Mutating a nanobody against a bacterial DUF982 domain-containing protein

The target is a DUF982 domain-containing protein from bacteria: MDRLQFEVPVRIAPAPGLPVEEIYSVEQALDFLQNWPARRQGKIHEAAFNACFGATVDVVKTEDACRAFMTFCRVSGLLAKDMMVPGKRGGEARGLRI

The starting binder is a nanobody, numbered sequentially rather than by an antibody scheme: EVQLVESGGGLVQAGGSLRLFCAASGFTSDFIYSAWLRQAPGKRREWVALIASSGFISYADSVKDRFTISRDNAKNTVSLQMNSLKPEDTAIYFCARRTSFGRTLWGQGTQVTVSS

Every structure and every effect on binding described here comes from computation, not from measurement.

In which direction does the predicted affinity move with I32T, at a CDR1 isoleucine that only grazes target Q34? It stays about where it is. Threonine grazes Q34 too, so the change in size and polarity probably has little to act on. The starting binder remains the parent sequence, the one each variant is made from and compared with.

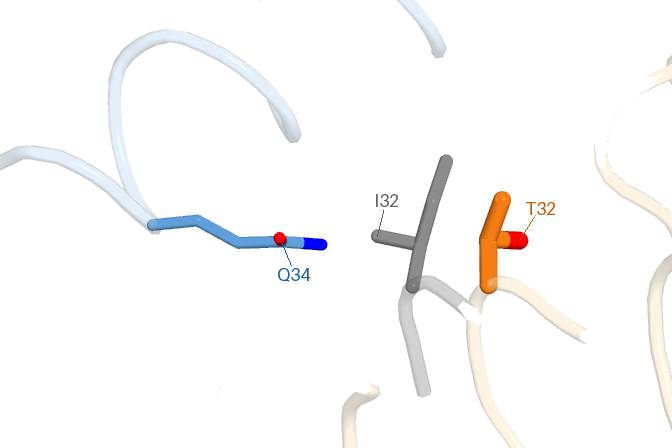
I32T beside target Q34, with the old side chain gray, the new one orange and the target's residues blue. Dashes in these pictures mark polar contacts in a single prediction; a bond that most other predictions lack is treated as absent in the text.

Binder S58, in CDR2, rests against target E46 and hydrogen-bonds to both E46 and N50. Is a gain, a loss or no change predicted from S58R? A large loss. The variant cannot be placed reliably on the target. Arginine might seem a natural partner for a glutamate, but its long side chain probably cannot fit where serine makes its short-range bonds.

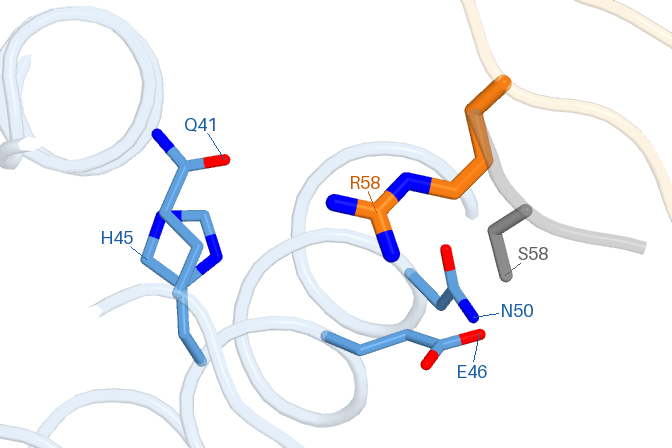
S58R with target Q41, H45, E46 and N50.

Binder R98, in CDR3, lies against target E27 and T56 and forms a salt bridge with E27. If S58R+R98T goes in, replacing it along with the serine that bonds to target E46 and N50, is the modelled complex more or less stable? Much less stable, with no dependable binding arrangement. S58R is already damaging alone, so this says little about the salt bridge.

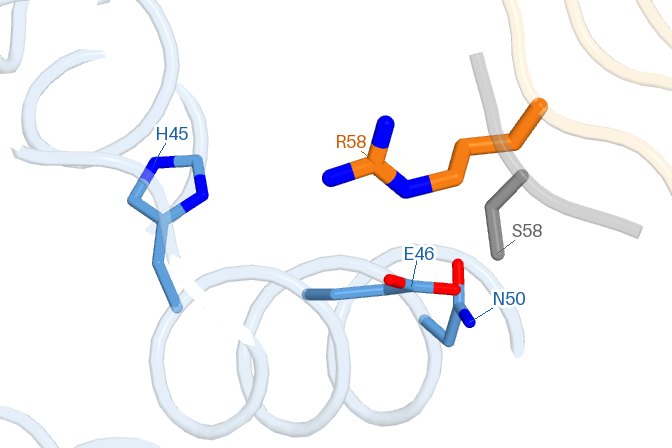
S58R, from S58R+R98T, with target H45, E46 and N50.

How does predicted binding shift, if at all, with T104V, at a CDR3 threonine that just brushes target T56 and V57? It shifts upward. Valine settles against target T56, and trading a hydroxyl for a methyl plausibly suits this partly nonpolar patch. Elsewhere, binder I32 closes in on target Q34 and binder F56 moves its contact from target H45 to N50, while binder W47 leaves target N50 and binder S58 loses its bond to target E46. T104V joins the parent sequence.

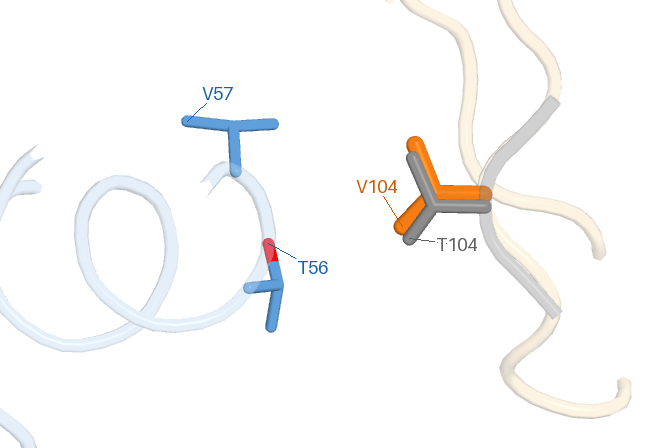
T104V with target T56 and V57.

Binder S53, in CDR2, hydrogen-bonds to target Q34. Is S53T expected to make the nanobody bind better? No, it is expected to bind worse. Threonine keeps a hydroxyl but hardly reaches Q34, perhaps because its extra methyl turns that hydroxyl away. Binder F56 also loses target N50. Binder Y33 gains target L30 and binder S58 regains its bond to target E46, but these do not make up the difference.

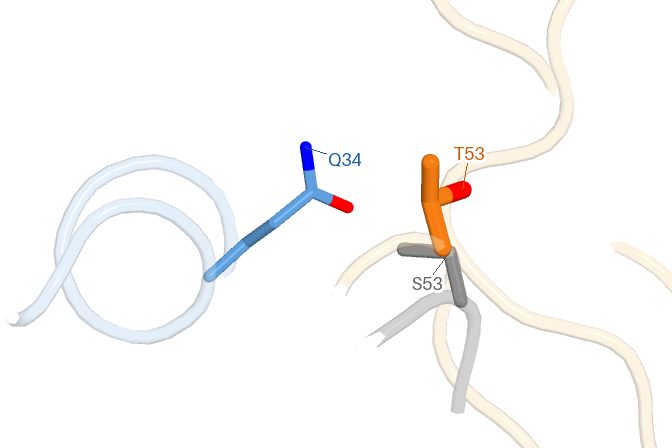
S53T beside target Q34.

Which way does the computed affinity move with A35D, at a CDR1 alanine that sits against target F53? Sharply downward. No trustworthy model of the complex emerges. A likely reason is that aspartate must shed water to bury its charge beside an aromatic ring that offers little in return.

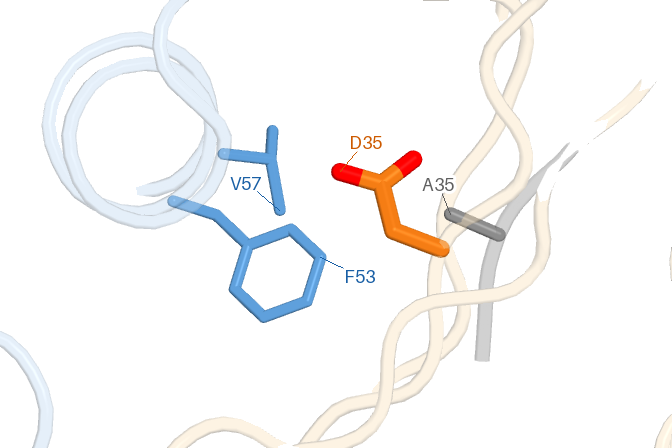
A35D with target F53 and V57.

Is the prediction a gain, a loss or no change for A35Y, which replaces the same methyl group against target F53 with a ring? A large loss, and the binder's position is again uncertain. Aromatic rings can pair well, but they need room. Taken with A35D, this suggests a tight space suited to a small, nonpolar side chain.

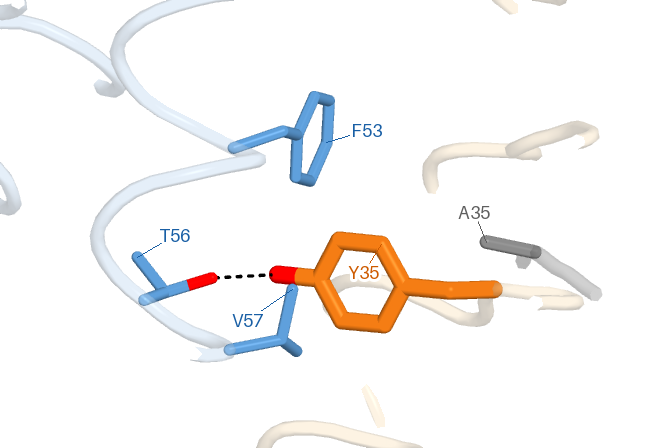
A35Y with target F53, T56 and V57.

In the current parent sequence, binder S58 hydrogen-bonds to target N50. With S58T, is the complex predicted to be more or less stable? Far less stable. There is no reliable structure to inspect, but since threonine retains the hydroxyl, its added methyl branch may be enough to crowd the site.

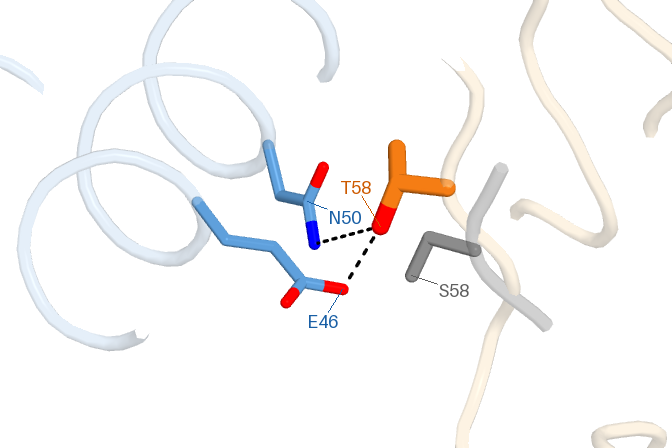
S58T with target E46 and N50.

In CDR1, binder I32 leans on target Q34, while binder Y33 contacts target F53 and hydrogen-bonds to T56. How, if at all, does modelled binding shift with I32L+Y33E? It shifts upward. L32 only skims Q34, and E33 gives up the T56 bond but lies against both target F49 and F53. Binder W47 trades target F53 for N50, binder F56 trades target N50 for H45, and binder S54 meets target Q34. A slimmer residue at 33 may fit the two rings better, though neither mutation can be credited alone. Both enter the parent sequence.

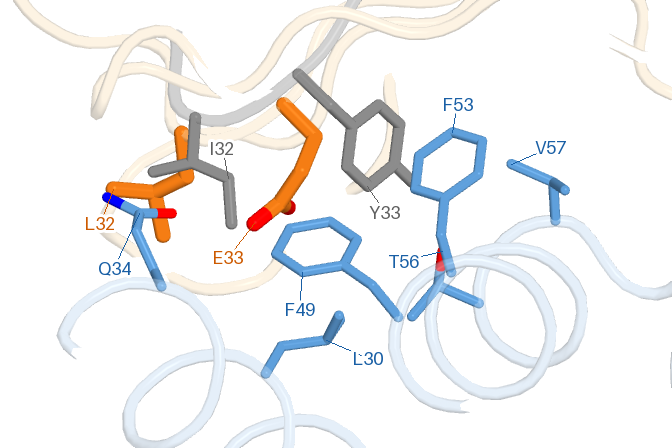
I32L+Y33E with target L30, Q34, F49, F53, T56 and V57.

Binder F56, in CDR2, lies across target H45, E46 and F49, and binder S58 now bonds to both target E46 and N50. Does F56W+S58D improve predicted binding? No, it makes it much worse, leaving no credible placement. Tryptophan may be too bulky, and aspartate may be repelled by E46, but the two effects cannot be separated.

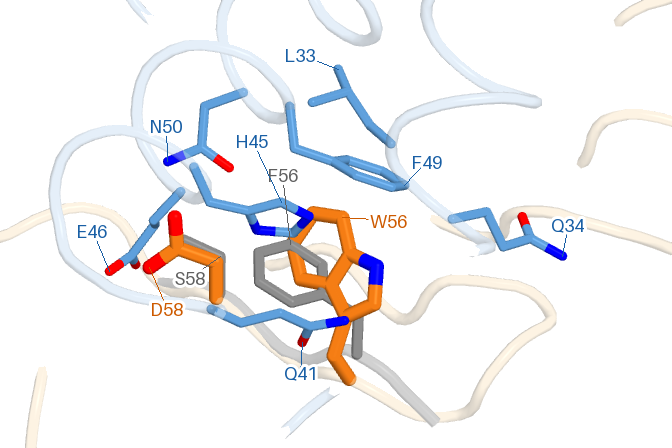
F56W+S58D laid onto the parent's pose, with target residues including H45, E46, F49 and N50.

Where does the predicted affinity go with E33Q, at the binder glutamate lying against target F49 and F53? Upward. Glutamine keeps both rings, adds target L30 and hydrogen-bonds to target Q34. A neutral amide of nearly the same shape is probably easier to bury here, and it can donate a hydrogen bond, which a carboxylate cannot. The backbone of binder L32 also bonds to Q34, and binder L37 and R98 reach target V59 and L30 respectively, while binder A52 leaves F49. Q33 is carried forward.

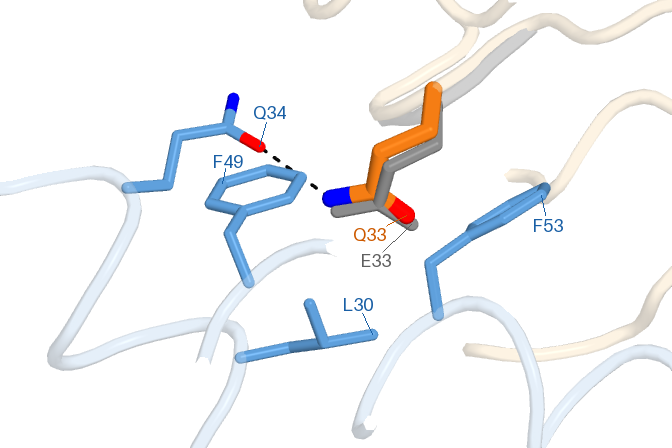
E33Q with target L30, Q34, F49 and F53.

Is a gain, a loss or no change computed for L32P+F56L, which alters the leucine whose backbone bonds to target Q34 and the ring spanning target H45, E46 and F49? A large loss. P32 loses that bond, and L56 keeps E46 and F49 but misses H45, although binder W47 gains target V59 and binder A52 regains F49. Proline restricts the backbone and has no amide hydrogen, while leucine covers less surface than phenylalanine. Either or both could be responsible.

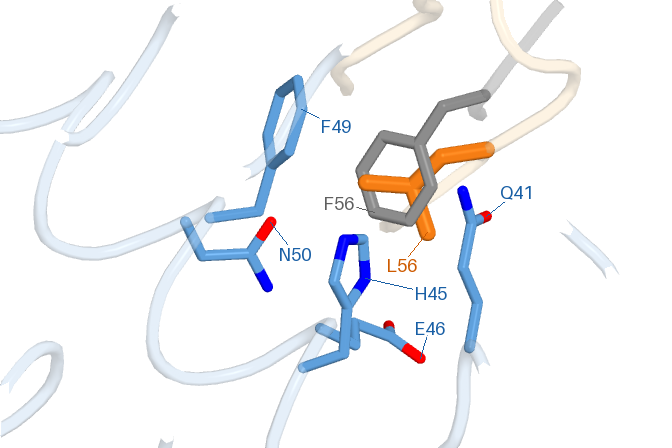
F56L with target Q41, H45, E46, F49 and N50.

If S58Y replaces the binder serine bonded to target E46 and N50, is the modelled complex more or less stable? Much less stable, with no well-defined docking. Tyrosine carries its hydroxyl at the far end of a large ring, probably too far out to reproduce serine's bonds.

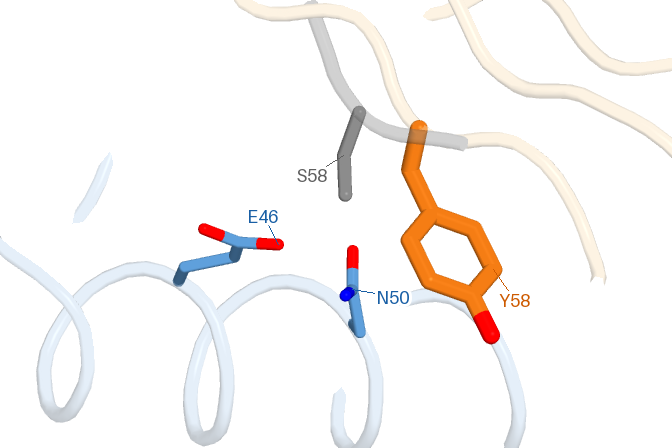
S58Y with target E46 and N50.

Binder L32 bonds through its backbone to target Q34, and binder R98 now rests on target L30. How does predicted binding shift with L32K+R98W? It shifts steeply downward. The modelled arrangement is too uncertain for contacts to explain why. A rigid tryptophan may not fit where a flexible arginine does, but the new charge at 32 could also contribute.

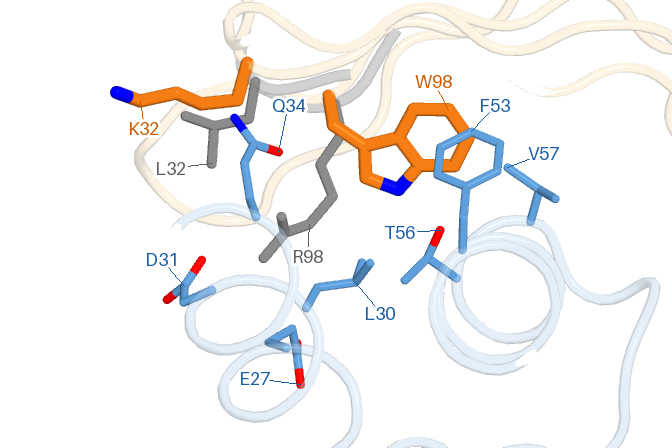
L32K+R98W laid onto the parent's pose, with target residues including E27, L30, D31 and Q34.

Binder L50, in CDR2, presses against target F49 and F53. Is better binding expected from L32V+L50N, which also changes the leucine whose backbone bonds to target Q34? No, the prediction is far worse. The binder's new asparagine hydrogen-bonds to the target's own N50 but gives up both rings, and V32 only grazes target Q34 and F49. Binder positions 32, 33 and 53 all lose their bonds to Q34, although binder R98 picks up Q34 and F53. Lost nonpolar packing and a disturbed bond network are both plausible causes, and neither mutation is tested alone.

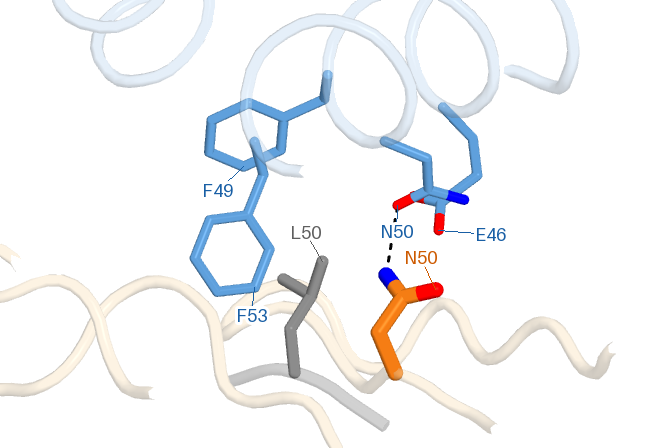
Binder L50N with target E46, F49, N50 and F53.

In which direction does the computed affinity move with L50Y+S58N, at the leucine on target F49 and F53 and the serine bonded to target E46 and N50? Far downward, with no convincing fit to the target. Both side chains grow, so crowding is a reasonable guess. Given the other variants at 58, the loss cannot be pinned on L50Y.

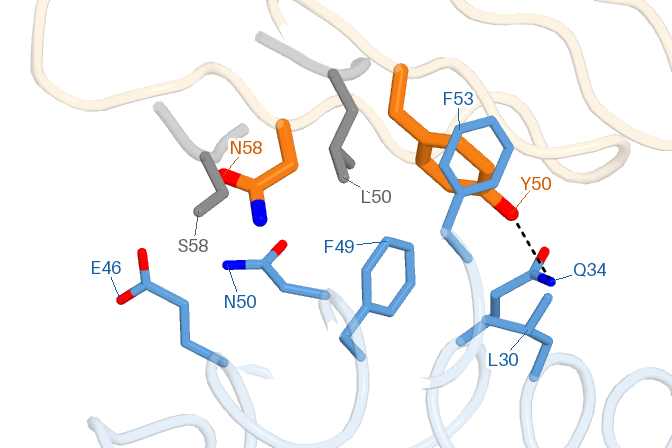
L50Y+S58N with target residues including E46, F49, N50 and F53.

Binder Q33 touches target L30, F49 and F53 and hydrogen-bonds to Q34. Is a gain, a loss or no change predicted from Q33Y, which restores the starting residue? A large loss. Tyrosine keeps F53 and recovers its bond to target T56, but gives up L30, F49 and Q34. Binder L32 now lies against L30 and Q34 without its backbone bond, and binder F56 loses target H45. Bonding to Q34 appears to be worth more here than bonding to T56.

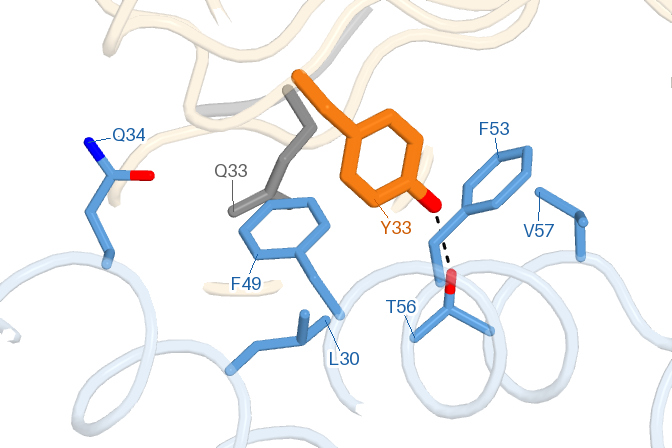
Q33Y with target L30, Q34, F49, F53, T56 and V57.

With L50Y+S54L, at the leucine against target F49 and F53 and a CDR2 serine that scarcely meets target Q34, is the complex predicted to be more or less stable? Far less stable, and its geometry is unresolved. Both variants containing L50Y fare badly, which hints that tyrosine is too large there, but each carries a second mutation.

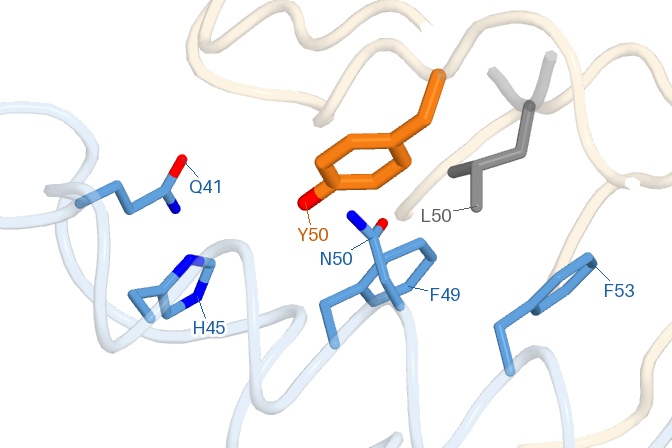
L50Y with target Q41, H45, F49, N50 and F53.

The best design overall is I32L+Y33Q+T104V, which has a confidently modelled interface and is predicted to bind far better than the starting nanobody: EVQLVESGGGLVQAGGSLRLFCAASGFTSDFLQSAWLRQAPGKRREWVALIASSGFISYADSVKDRFTISRDNAKNTVSLQMNSLKPEDTAIYFCARRTSFGRVLWGQGTQVTVSS

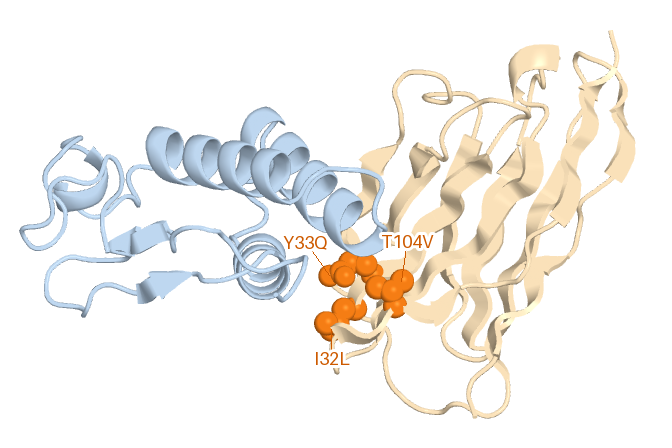
The whole final complex, with the target pale blue, the binder pale orange and the side chains that differ from the start as orange spheres.

For this target, the predictions favor close nonpolar packing on the helical residues F49 and F53, bordered by neutral hydrogen-bonding groups. On the binder, that means a small alanine at 35, a leucine at 50 and a phenylalanine at 56, which also covers target H45 and E46. Glutamine is preferred to glutamate or tyrosine at 33, probably because it lies across target L30, F49 and F53 while bonding to Q34. Binder S53 and the backbone of L32 also hold Q34, and a small, unbranched serine at 58 bonds to target E46 and N50.

Around that core, binder framework residues L37, R45 and W106 cover the patch formed by target V57 and V59, while binder W47 meets target N50 and binder R98 meets target L30. Valine is favored over threonine at 104, although it is not among the final model's main contacts.

The predictions argue against charge or bulk at binder position 35, against larger replacements for serine at 58, and against even the extra methyl of threonine at 53. Proline or lysine at 32 and the replacements tried at 50, 54, 56 and 98 also call for caution, though the evidence against them comes only from paired mutations.